Designing a minibinder against a bacterial TetR-type protein

The target is a bacterial protein containing a TetR-type helix-turn-helix domain, a fold typical of transcriptional regulators.

Target sequence: MTTNNLRLEQRREQIIQAALGCFIERGFHQTGMRDIAAAAGVSLGNLYNHFARKEELIAHIASLEAAELQPLLDALAQGPARAALARFAAGYLAWSLTPENLLLGTEILAELTRHPEMAATFASNQRQLCDALAATVRRGQQAGELAAHLQPELTAQLLLDVLEGQALRHALALHPEQAPVEQKLPSLLDQLLGPAR

The starting binder has 77 residues: MFRLMRFVRDAVRSDSPDALALTRRFKRVYRNLLARAEAGEGGRILQTPENRAFLKERLAELDRYERIAEEQERRRR

Predicted starting complex, target first:
């Protein structure tokens, strides 16, 4: 990475940090480009040199999700597969349930239906997660730890769907009578992967 | 999970001239979220005891970084 690329990346991060704060604090629709430029301490013209529209900012923020989750993905290679999947599930659920990610996540979901460029980035992020989880399931099957009948890609997709669905239901209060989702996680993993030894 | 705090941590560790301003910006964000939660706003996302405790923990971390960044600014003068 060259020195010029590092400085350009740092400048874009400064703008993204300001936009992230604005979107979490006030919401996407209530935030204008002038608000972001003021928060970032840059001119409106300078902001437009980096991002043509507000939607490009939230698309870039959505792409940071993959970077935030990379430590969870890296940890999947460590230790027995079933335990690695359990650690991922707990970490991914905890990440999904933070107030800033719940608030920002709902803003991103609202924009995905309107902006095809965001959908491609989100699909790529989901594919990366699913592929890493599927590889981990296959590793557990090869080691005799996980049942041979599990379909790795389907199992990975189901794990993500359950975790994401539980976080969304929590954020929207759709099932207030149910036990907290983190209390259900061991049972969910037992259903999906089989019981721990 | 702490990537947002990593922006502040990295700026403070590198003695960035922007570290104090960045820290104060994120403090304002978390203060506003906590104030919304205490006012009964933000829906269920902000109303759980767990999420309020999380916001307070973030503010405590940012208070520590702010103090370090203030000392760094004084040293430069």
């Amino acid at each position: 990475m060259t020195t010029n690329n590092l400085r350009l990346e740092q400048r874009r991060e400064q703008i993204i940090q300001a936009a992230l704060g604005c979107f979490i604090e006030r919401g996407f629709h209530q935030t204008g480009m002038r608000d972001i430029a003021a928060a970032a301490g840059v001119s409106l013209g300078n902001l437009y040199n980096h991002f043509a529209r507000k939607e490009e900012l939230i698309a870039h923020i959505a792409s940071l999700e993959a970077a935030e989750l990379q430590p969870l993905l890296d940890a999947l290679a460590q230790g027995p597969a079933r335990a690695a999947l359990a650690r991922f599930a707990a970490g991914y659920l905890a990440w999904s349930l933070t107030p800033e990610n719940l608030l920002l996540g709902t803003e991103i979901l609202a924009e995905l239906t309107r902006h095809p460029e965001m959908a491609a980035t989100f699909a790529s992020n989901q594919r990366q997660l699913c592929d890493a989880l599927a590889a981990t399931v296959r590793r557990g099957q090869q080691a005799g730890e996980l049942a041979a009948h599990l379909q790795p890609e389907l199992t990975a997709q189901l794990l993500l769907d359950v975790l994401e669905g539980q976080a969304l239901r929590h954020a929207l209060a759709l099932h207030p009578e149910q036990a907290p989702v983190e209390q259900k996680l061991p049972s969910l993993l037992d259903q999906l992967l089989g019981p721990a030894r | 999970m702490f990537r947002l705090m990593r922006f502040v941590r990295d700026a403070v560790r590198s003695d960035s001239p922007d570290a104090l301003a960045l820290t104060r910006r994120f403090k304002r964000v978390y203060r506003n979220l906590l104030a919304r939660a205490e006012a009964g706003e933000g829906g269920r996302i902000l109303q759980t005891p767990e999420n309020r405790a999380f916001l307070k923990e973030r503010l405590a971390e940012l208070d520590r970084y702010e103090r370090i960044a203030e000392e760094q600014e004084r040293r430069r003068r």

The site is mostly helical. It takes in target residues from E13 to R26, A39 and A40, a stretch from I61 to E68, and the segments T98 to L104 and H170 to A173. All structures and binding outcomes here are computational estimates, and none has been measured. Each round makes substitutions in the template, the best binder so far.

1. F54Y changes a phenylalanine in binder helix 3. The starting design has no reliably modelled pose, so the old residue has no contacts to report. The variant is predicted to bind more tightly and becomes the template. Y54 lies against target T98, P99 and E100 and hydrogen-bonds to E100, suggesting that the added hydroxyl helps settle the binder here.

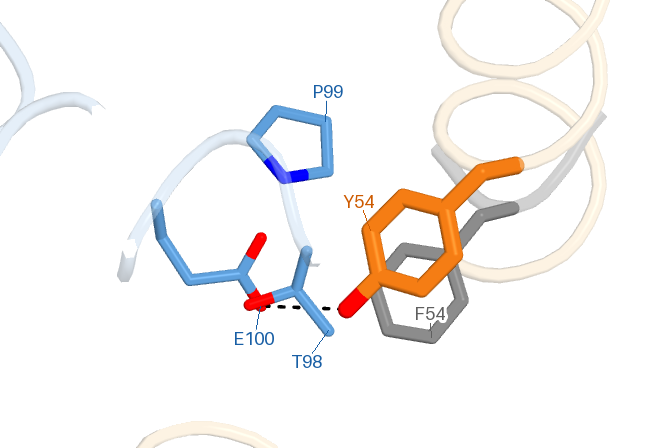
F54Y beside target T98, P99 and E100, with the old side chain in gray, the new one in orange and target residues in blue. The close-ups each come from a single predicted structure, whose polar contacts are dashed; the description keeps to bonds found in a majority of the models.

2. L4I/Y54T alters helix 1, where L4 rests on target L20 and I24, and replaces the tyrosine beside target T98, P99 and E100. This design is expected to be a stronger binder, and both substitutions are carried forward. I4 touches only target L20, and T54 only target P99. Meanwhile, binder F2 reaches target I24 and E100, and binder R58 forms a salt bridge with E100. These gains may outweigh the losses, which include the tyrosine's hydrogen bond, but neither substitution can be credited alone.

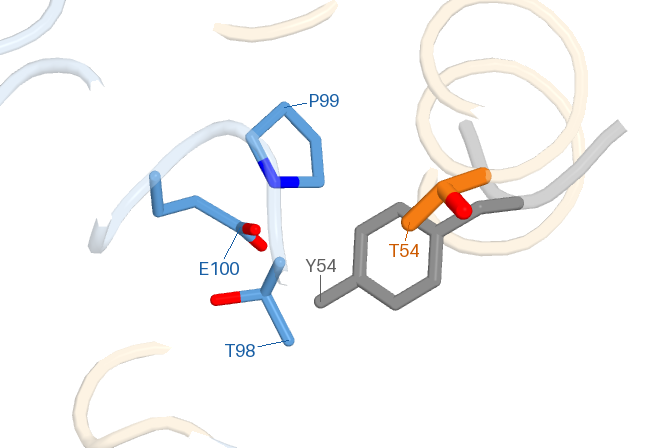
Y54T with target T98, P99 and E100.

3. F7L/N51D replaces a helix 1 ring lying on target E13, Q17 and L20, and a helix 3 asparagine lying on target P99. The pair is predicted to bind more weakly. L7 only grazes target Q17, while D51 trades the proline contact for a hydrogen bond to target H170. Lost packing is a plausible cause at either position.

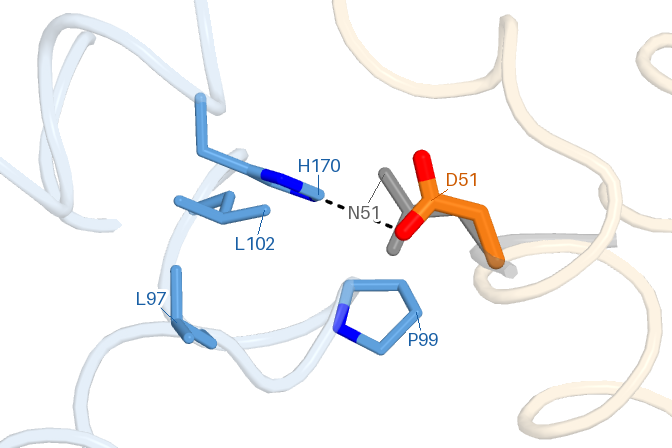
N51D with target L97, P99, L102 and H170.

4. N32R changes a helix 2 residue that both packs against target E25 and hydrogen-bonds to it. The expected result is a weaker binder. R32 makes a salt bridge with E25, but binder F2 leaves target I24 and E100, and binder R3 loses a hydrogen bond to the backbone of target I61. Accommodating the longer side chain may shift the binder at a cost the charge pair does not repay.

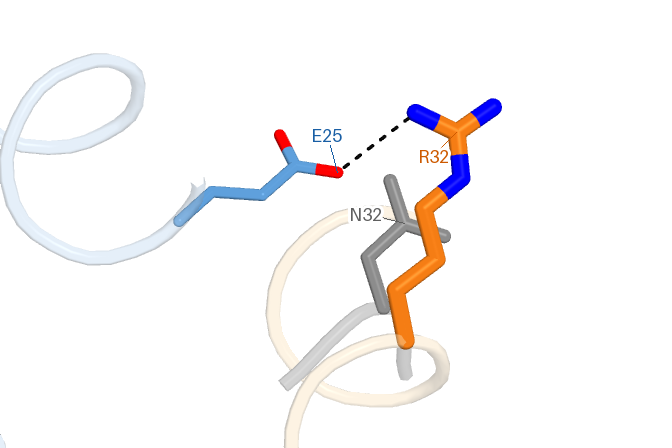
N32R with target E25.

5. F26L/V29I changes two helix 2 residues, F26 resting on target Q17 and V29 on target G21. The variant is predicted to bind far more weakly. It has no dependable pose, so new contacts cannot be read. Glycine lets a neighbouring helix come very close, and the larger isoleucine may crowd that spot; losing the ring at position 26 could equally be responsible.

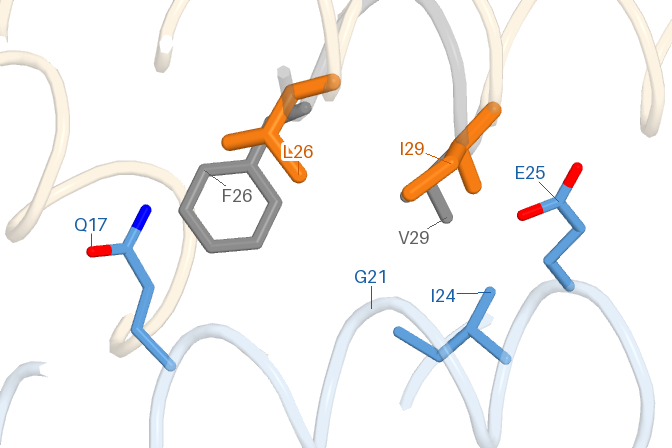
F26L/V29I with target Q17, G21, I24 and E25.

6. R44E reverses the charge of a binder loop residue that just brushes target A173. This is expected to be a weaker binder. E44 packs against target L172 and A173, yet binder F2 loses target I24 and E100. An acid may be unwelcome near this nonpolar patch, though the local contacts do not explain the result.

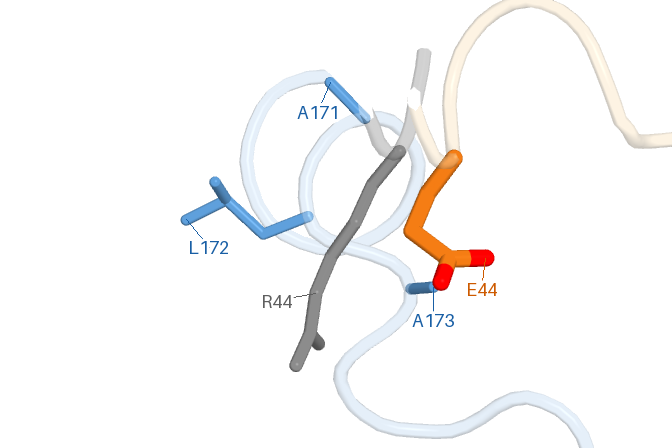
R44E with target A171, L172 and A173.

7. F26Y/L46Q/L55K puts more polar side chains at three positions: F26 on target Q17, loop residue L46 at the edge of target L103, and helix 3 residue L55 on target P99. The design is predicted to bind far more weakly, and no trustworthy pose emerges. Burying polar groups costs them their water, a penalty that could apply to any of the three.

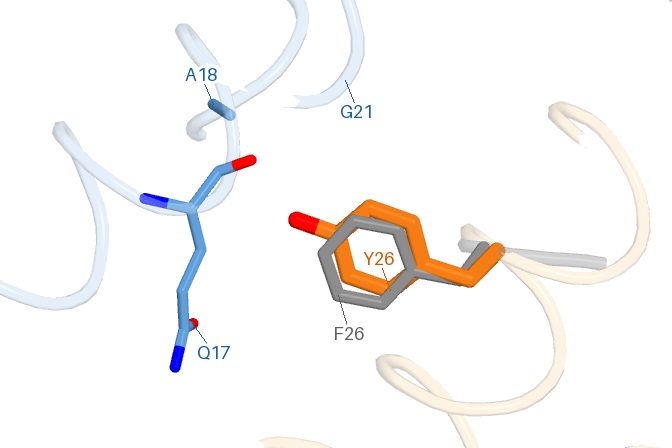
F26Y, with the variant laid onto the template's pose, beside target Q17, A18 and G21.

8. F7W enlarges the helix 1 ring that lies on target E13, Q17 and L20. The variant is expected to be a stronger binder and becomes the template. W7 keeps target Q17 and L20, reaches I16 and L64, and hydrogen-bonds to E13. The indole probably suits this mixed surface because it offers both a broad nonpolar face and an NH donor. Binder R25 also gains contacts with target A18 and the backbone of A39.

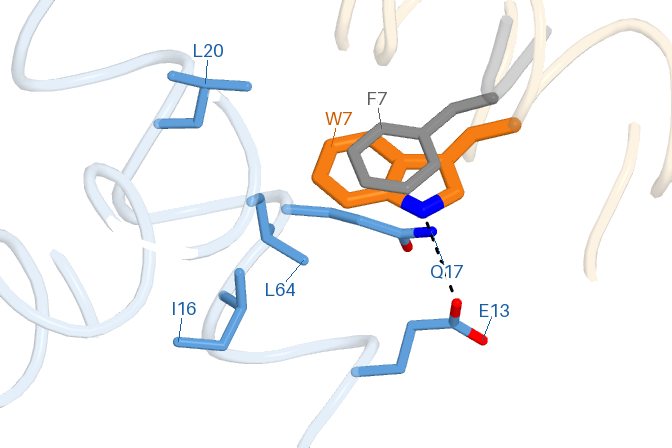
F7W with target E13, I16, Q17, L20 and L64.

9. N32Y puts a ring in place of the asparagine hydrogen-bonded to target E25. The prediction is a far weaker binder. Y32 still packs against E25 but makes no hydrogen bond, and binder I45 slips from target P99 and A171 toward L172. As with arginine, a bulky residue here seems to disturb contacts well beyond its own.

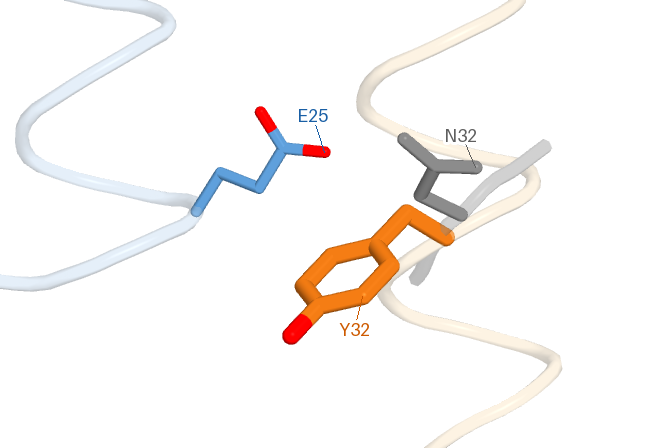
N32Y with target E25.

10. R25K changes a helix 2 residue that touches target A18 and hydrogen-bonds to the backbone of target A39. The design is predicted to bind about as tightly as the template, which stays in place. K25 keeps the hydrogen bond but loses the A18 contact, so either long, basic donor appears adequate.

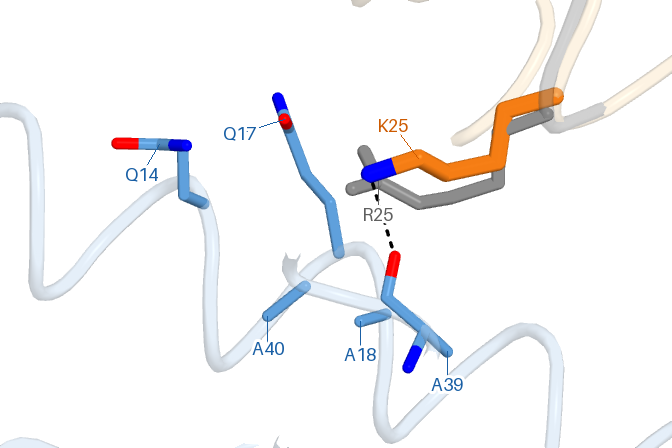
R25K with target Q14, Q17, A18, A39 and A40.

11. L33N replaces a helix 2 leucine that packs against target L103. This variant is predicted to bind more weakly. N33 hydrogen-bonds to the backbone of target I24 instead, and binder I45 loses target P99. The new polar bond is probably poor compensation for a contact between two leucines, which shields both from water.

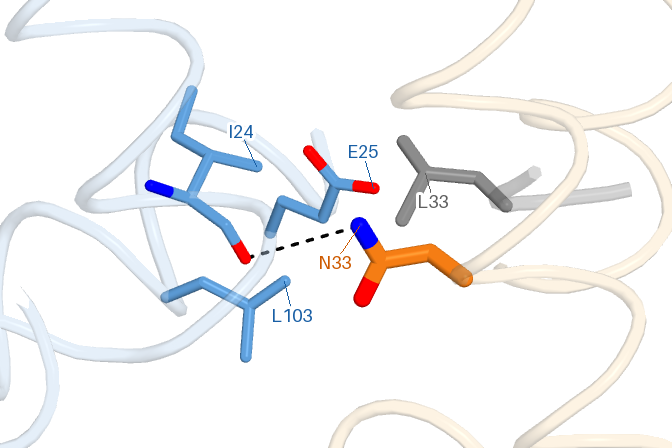
L33N with target I24, E25 and L103.

12. T48Q lengthens a binder loop residue that has no consistent contact with the target. The result is expected to be a stronger binder, and it becomes the template. Q48 hydrogen-bonds to the backbone of target H170, which threonine was probably too short to reach. Nearby, binder E50 gains a hydrogen bond to H170, and binder R44 gains one to the backbone of target L172. The loop appears better anchored, with no packing given up.

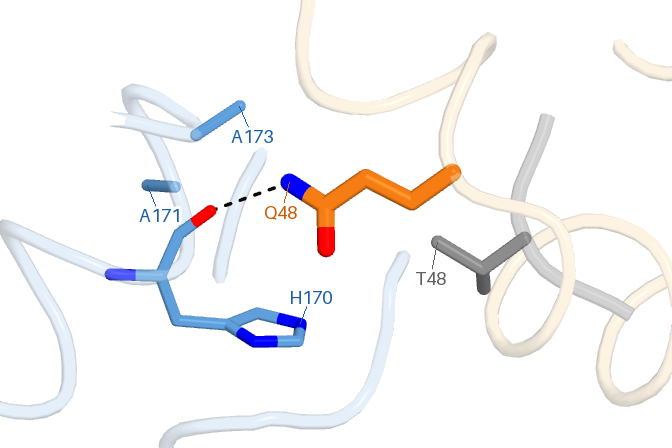
T48Q with target H170, A171 and A173.

13. F26Q replaces the helix 2 ring on target Q17, this time as a lone substitution. The design is predicted to bind far more weakly. Q26 hardly meets Q17, and binder R3 loses its packing against target E68. Phenylalanine's flat, nonpolar face probably matters here. That would also fit rounds 5 and 7, although other substitutions cloud the results for leucine and tyrosine.

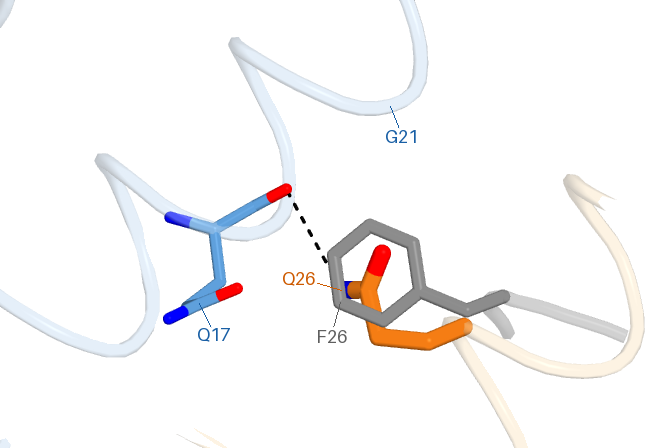
F26Q with target Q17 and G21.

14. R44A trims the loop arginine, which now touches target L172 and hydrogen-bonds to its backbone. Predicted binding is essentially unchanged, and the template keeps R44. A44 still touches L172 without the hydrogen bond. The arginine thus seems dispensable, suggesting that round 6 reflected the arrival of an acid more than the loss of a base.

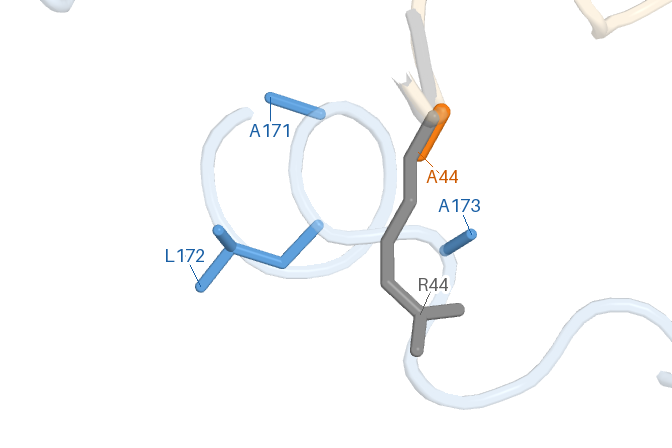
R44A with target A171, L172 and A173.

15. D18S/L22N changes two helix 2 residues: D18, which has no lasting target contact, and L22, which rests on target Q17. The pair is expected to give a weaker binder. S18 also stays clear of the target, while N22 hydrogen-bonds to Q17. Exchanging packing for a polar bond is the likelier cause, though an indirect effect of D18S cannot be excluded.

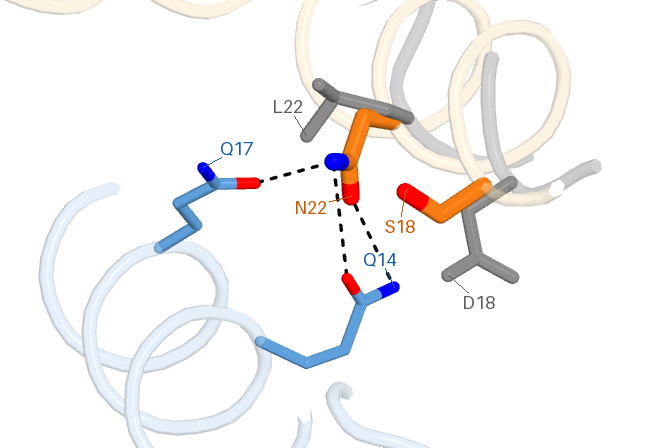
D18S/L22N with target Q14 and Q17.

16. N32T/L46I changes the asparagine bonded to target E25 and the loop leucine that skims target L103. This design is predicted to bind more weakly. T32 keeps both kinds of contact with E25, and I46 packs against L103, so the local contacts offer no explanation. Elsewhere, binder R3 loses its salt bridge with target E68 and binder L33 leaves target I24. Either β-branched side chain might have shifted the fit.

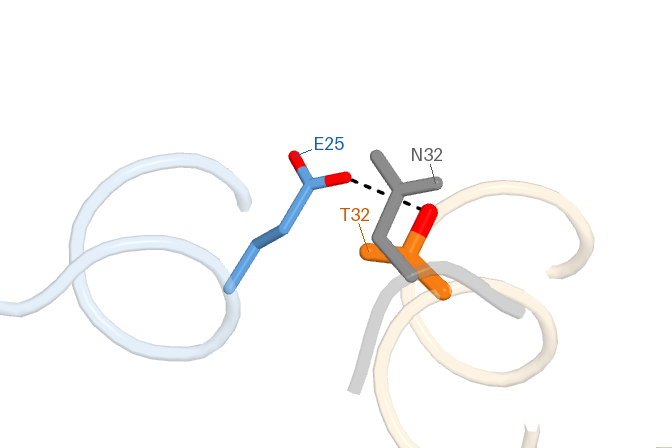
N32T with target E25.

17. R13E/I45V/L55F changes helix 1 residue R13, which has no regular target contact; loop residue I45, on target L102, L103 and A171; and helix 3 residue L55, on target P99. The variant is predicted to bind more tightly, and all three substitutions enter the template. Binder E13 remains off the interface, V45 adds target P99 to the old contacts, and F55 covers target P99 and E100. Binder R6 also gains a salt bridge with target E68. A closer fit around the proline is a reasonable inference, but the individual contributions are unresolved.

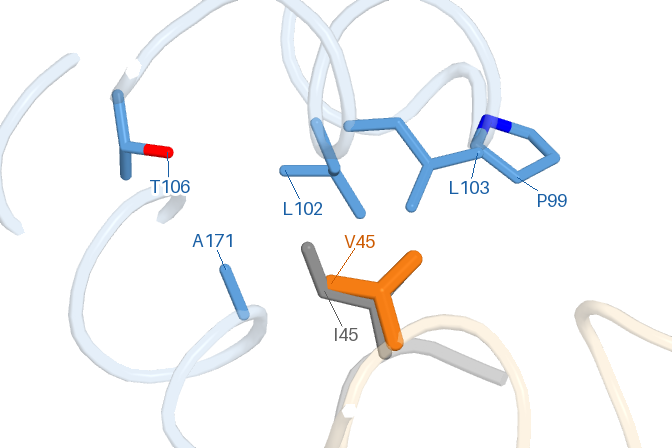
I45V with target P99, L102, L103, T106 and A171.

18. R64E reverses a charge in binder helix 3, at a position with no persistent target contact. It is expected to be neither a stronger nor a weaker binder, and it is not kept. Binder E64 does not engage the target either, which probably explains the indifference.

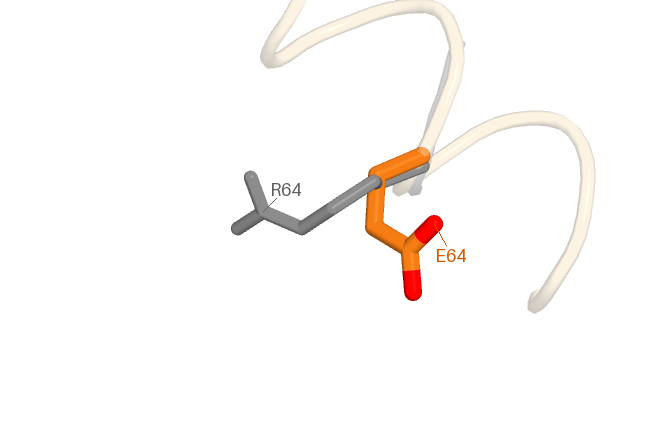
R64E, with no target residue close enough to be drawn.

The best design overall comes from round 17 and carries L4I/F7W/R13E/I45V/T48Q/F54T/L55F. It is predicted to bind far more tightly than the starting design, and its interface is modelled with confidence.

Final sequence: MFRIMRWVRDAVESDSPDALALTRRFKRVYRNLLARAEAGEGGRVLQQPENRATFKERLAELDRYERIAEEQERRRR

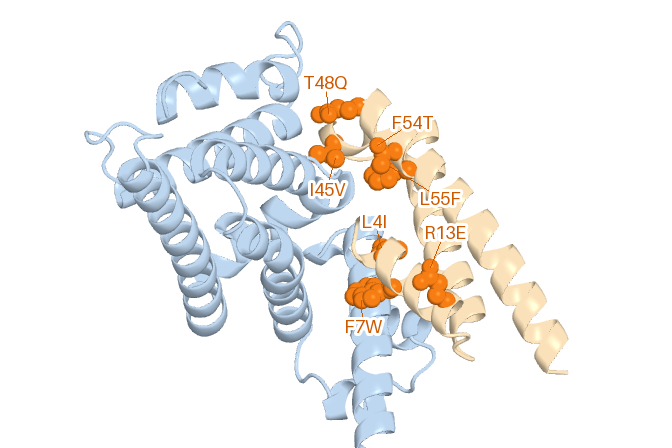
The whole final complex, with the target in pale blue, the binder in pale orange and side chains that differ from the start as orange spheres.

The predictions favor nonpolar packing around target Q17, L20 and G21. Binder position 7 does best with tryptophan, which spans target Q17, L20 and L64, with binder F2 and I4 also covering L20. Position 26 favors phenylalanine, and leucine at 33 is preferred to asparagine. The evidence for binder L22 and the compact V29 points the same way but comes only from combined substitutions. Around target P99, the favored arrangement is valine at binder position 45 and phenylalanine at 55, flanked by N51 and T54.

Polar groups are favored where they add to that packing. Glutamine at binder position 48 reaches the backbone of target H170, asparagine at 32 meets target E25, and arginine or lysine at 25 bonds to the backbone of target A39. In the final model, binder R3 and R6 pair with target E68, and binder Y30 and R58 engage target E100, though these positions were never varied. Binder position 64 tolerates a charge reversal, and 44 tolerates alanine.

The predictions argue against bulky residues at binder position 32, glutamate at 44, and above all the loss of phenylalanine at 26. They also discourage giving up a nonpolar contact to gain a hydrogen bond, as at position 33.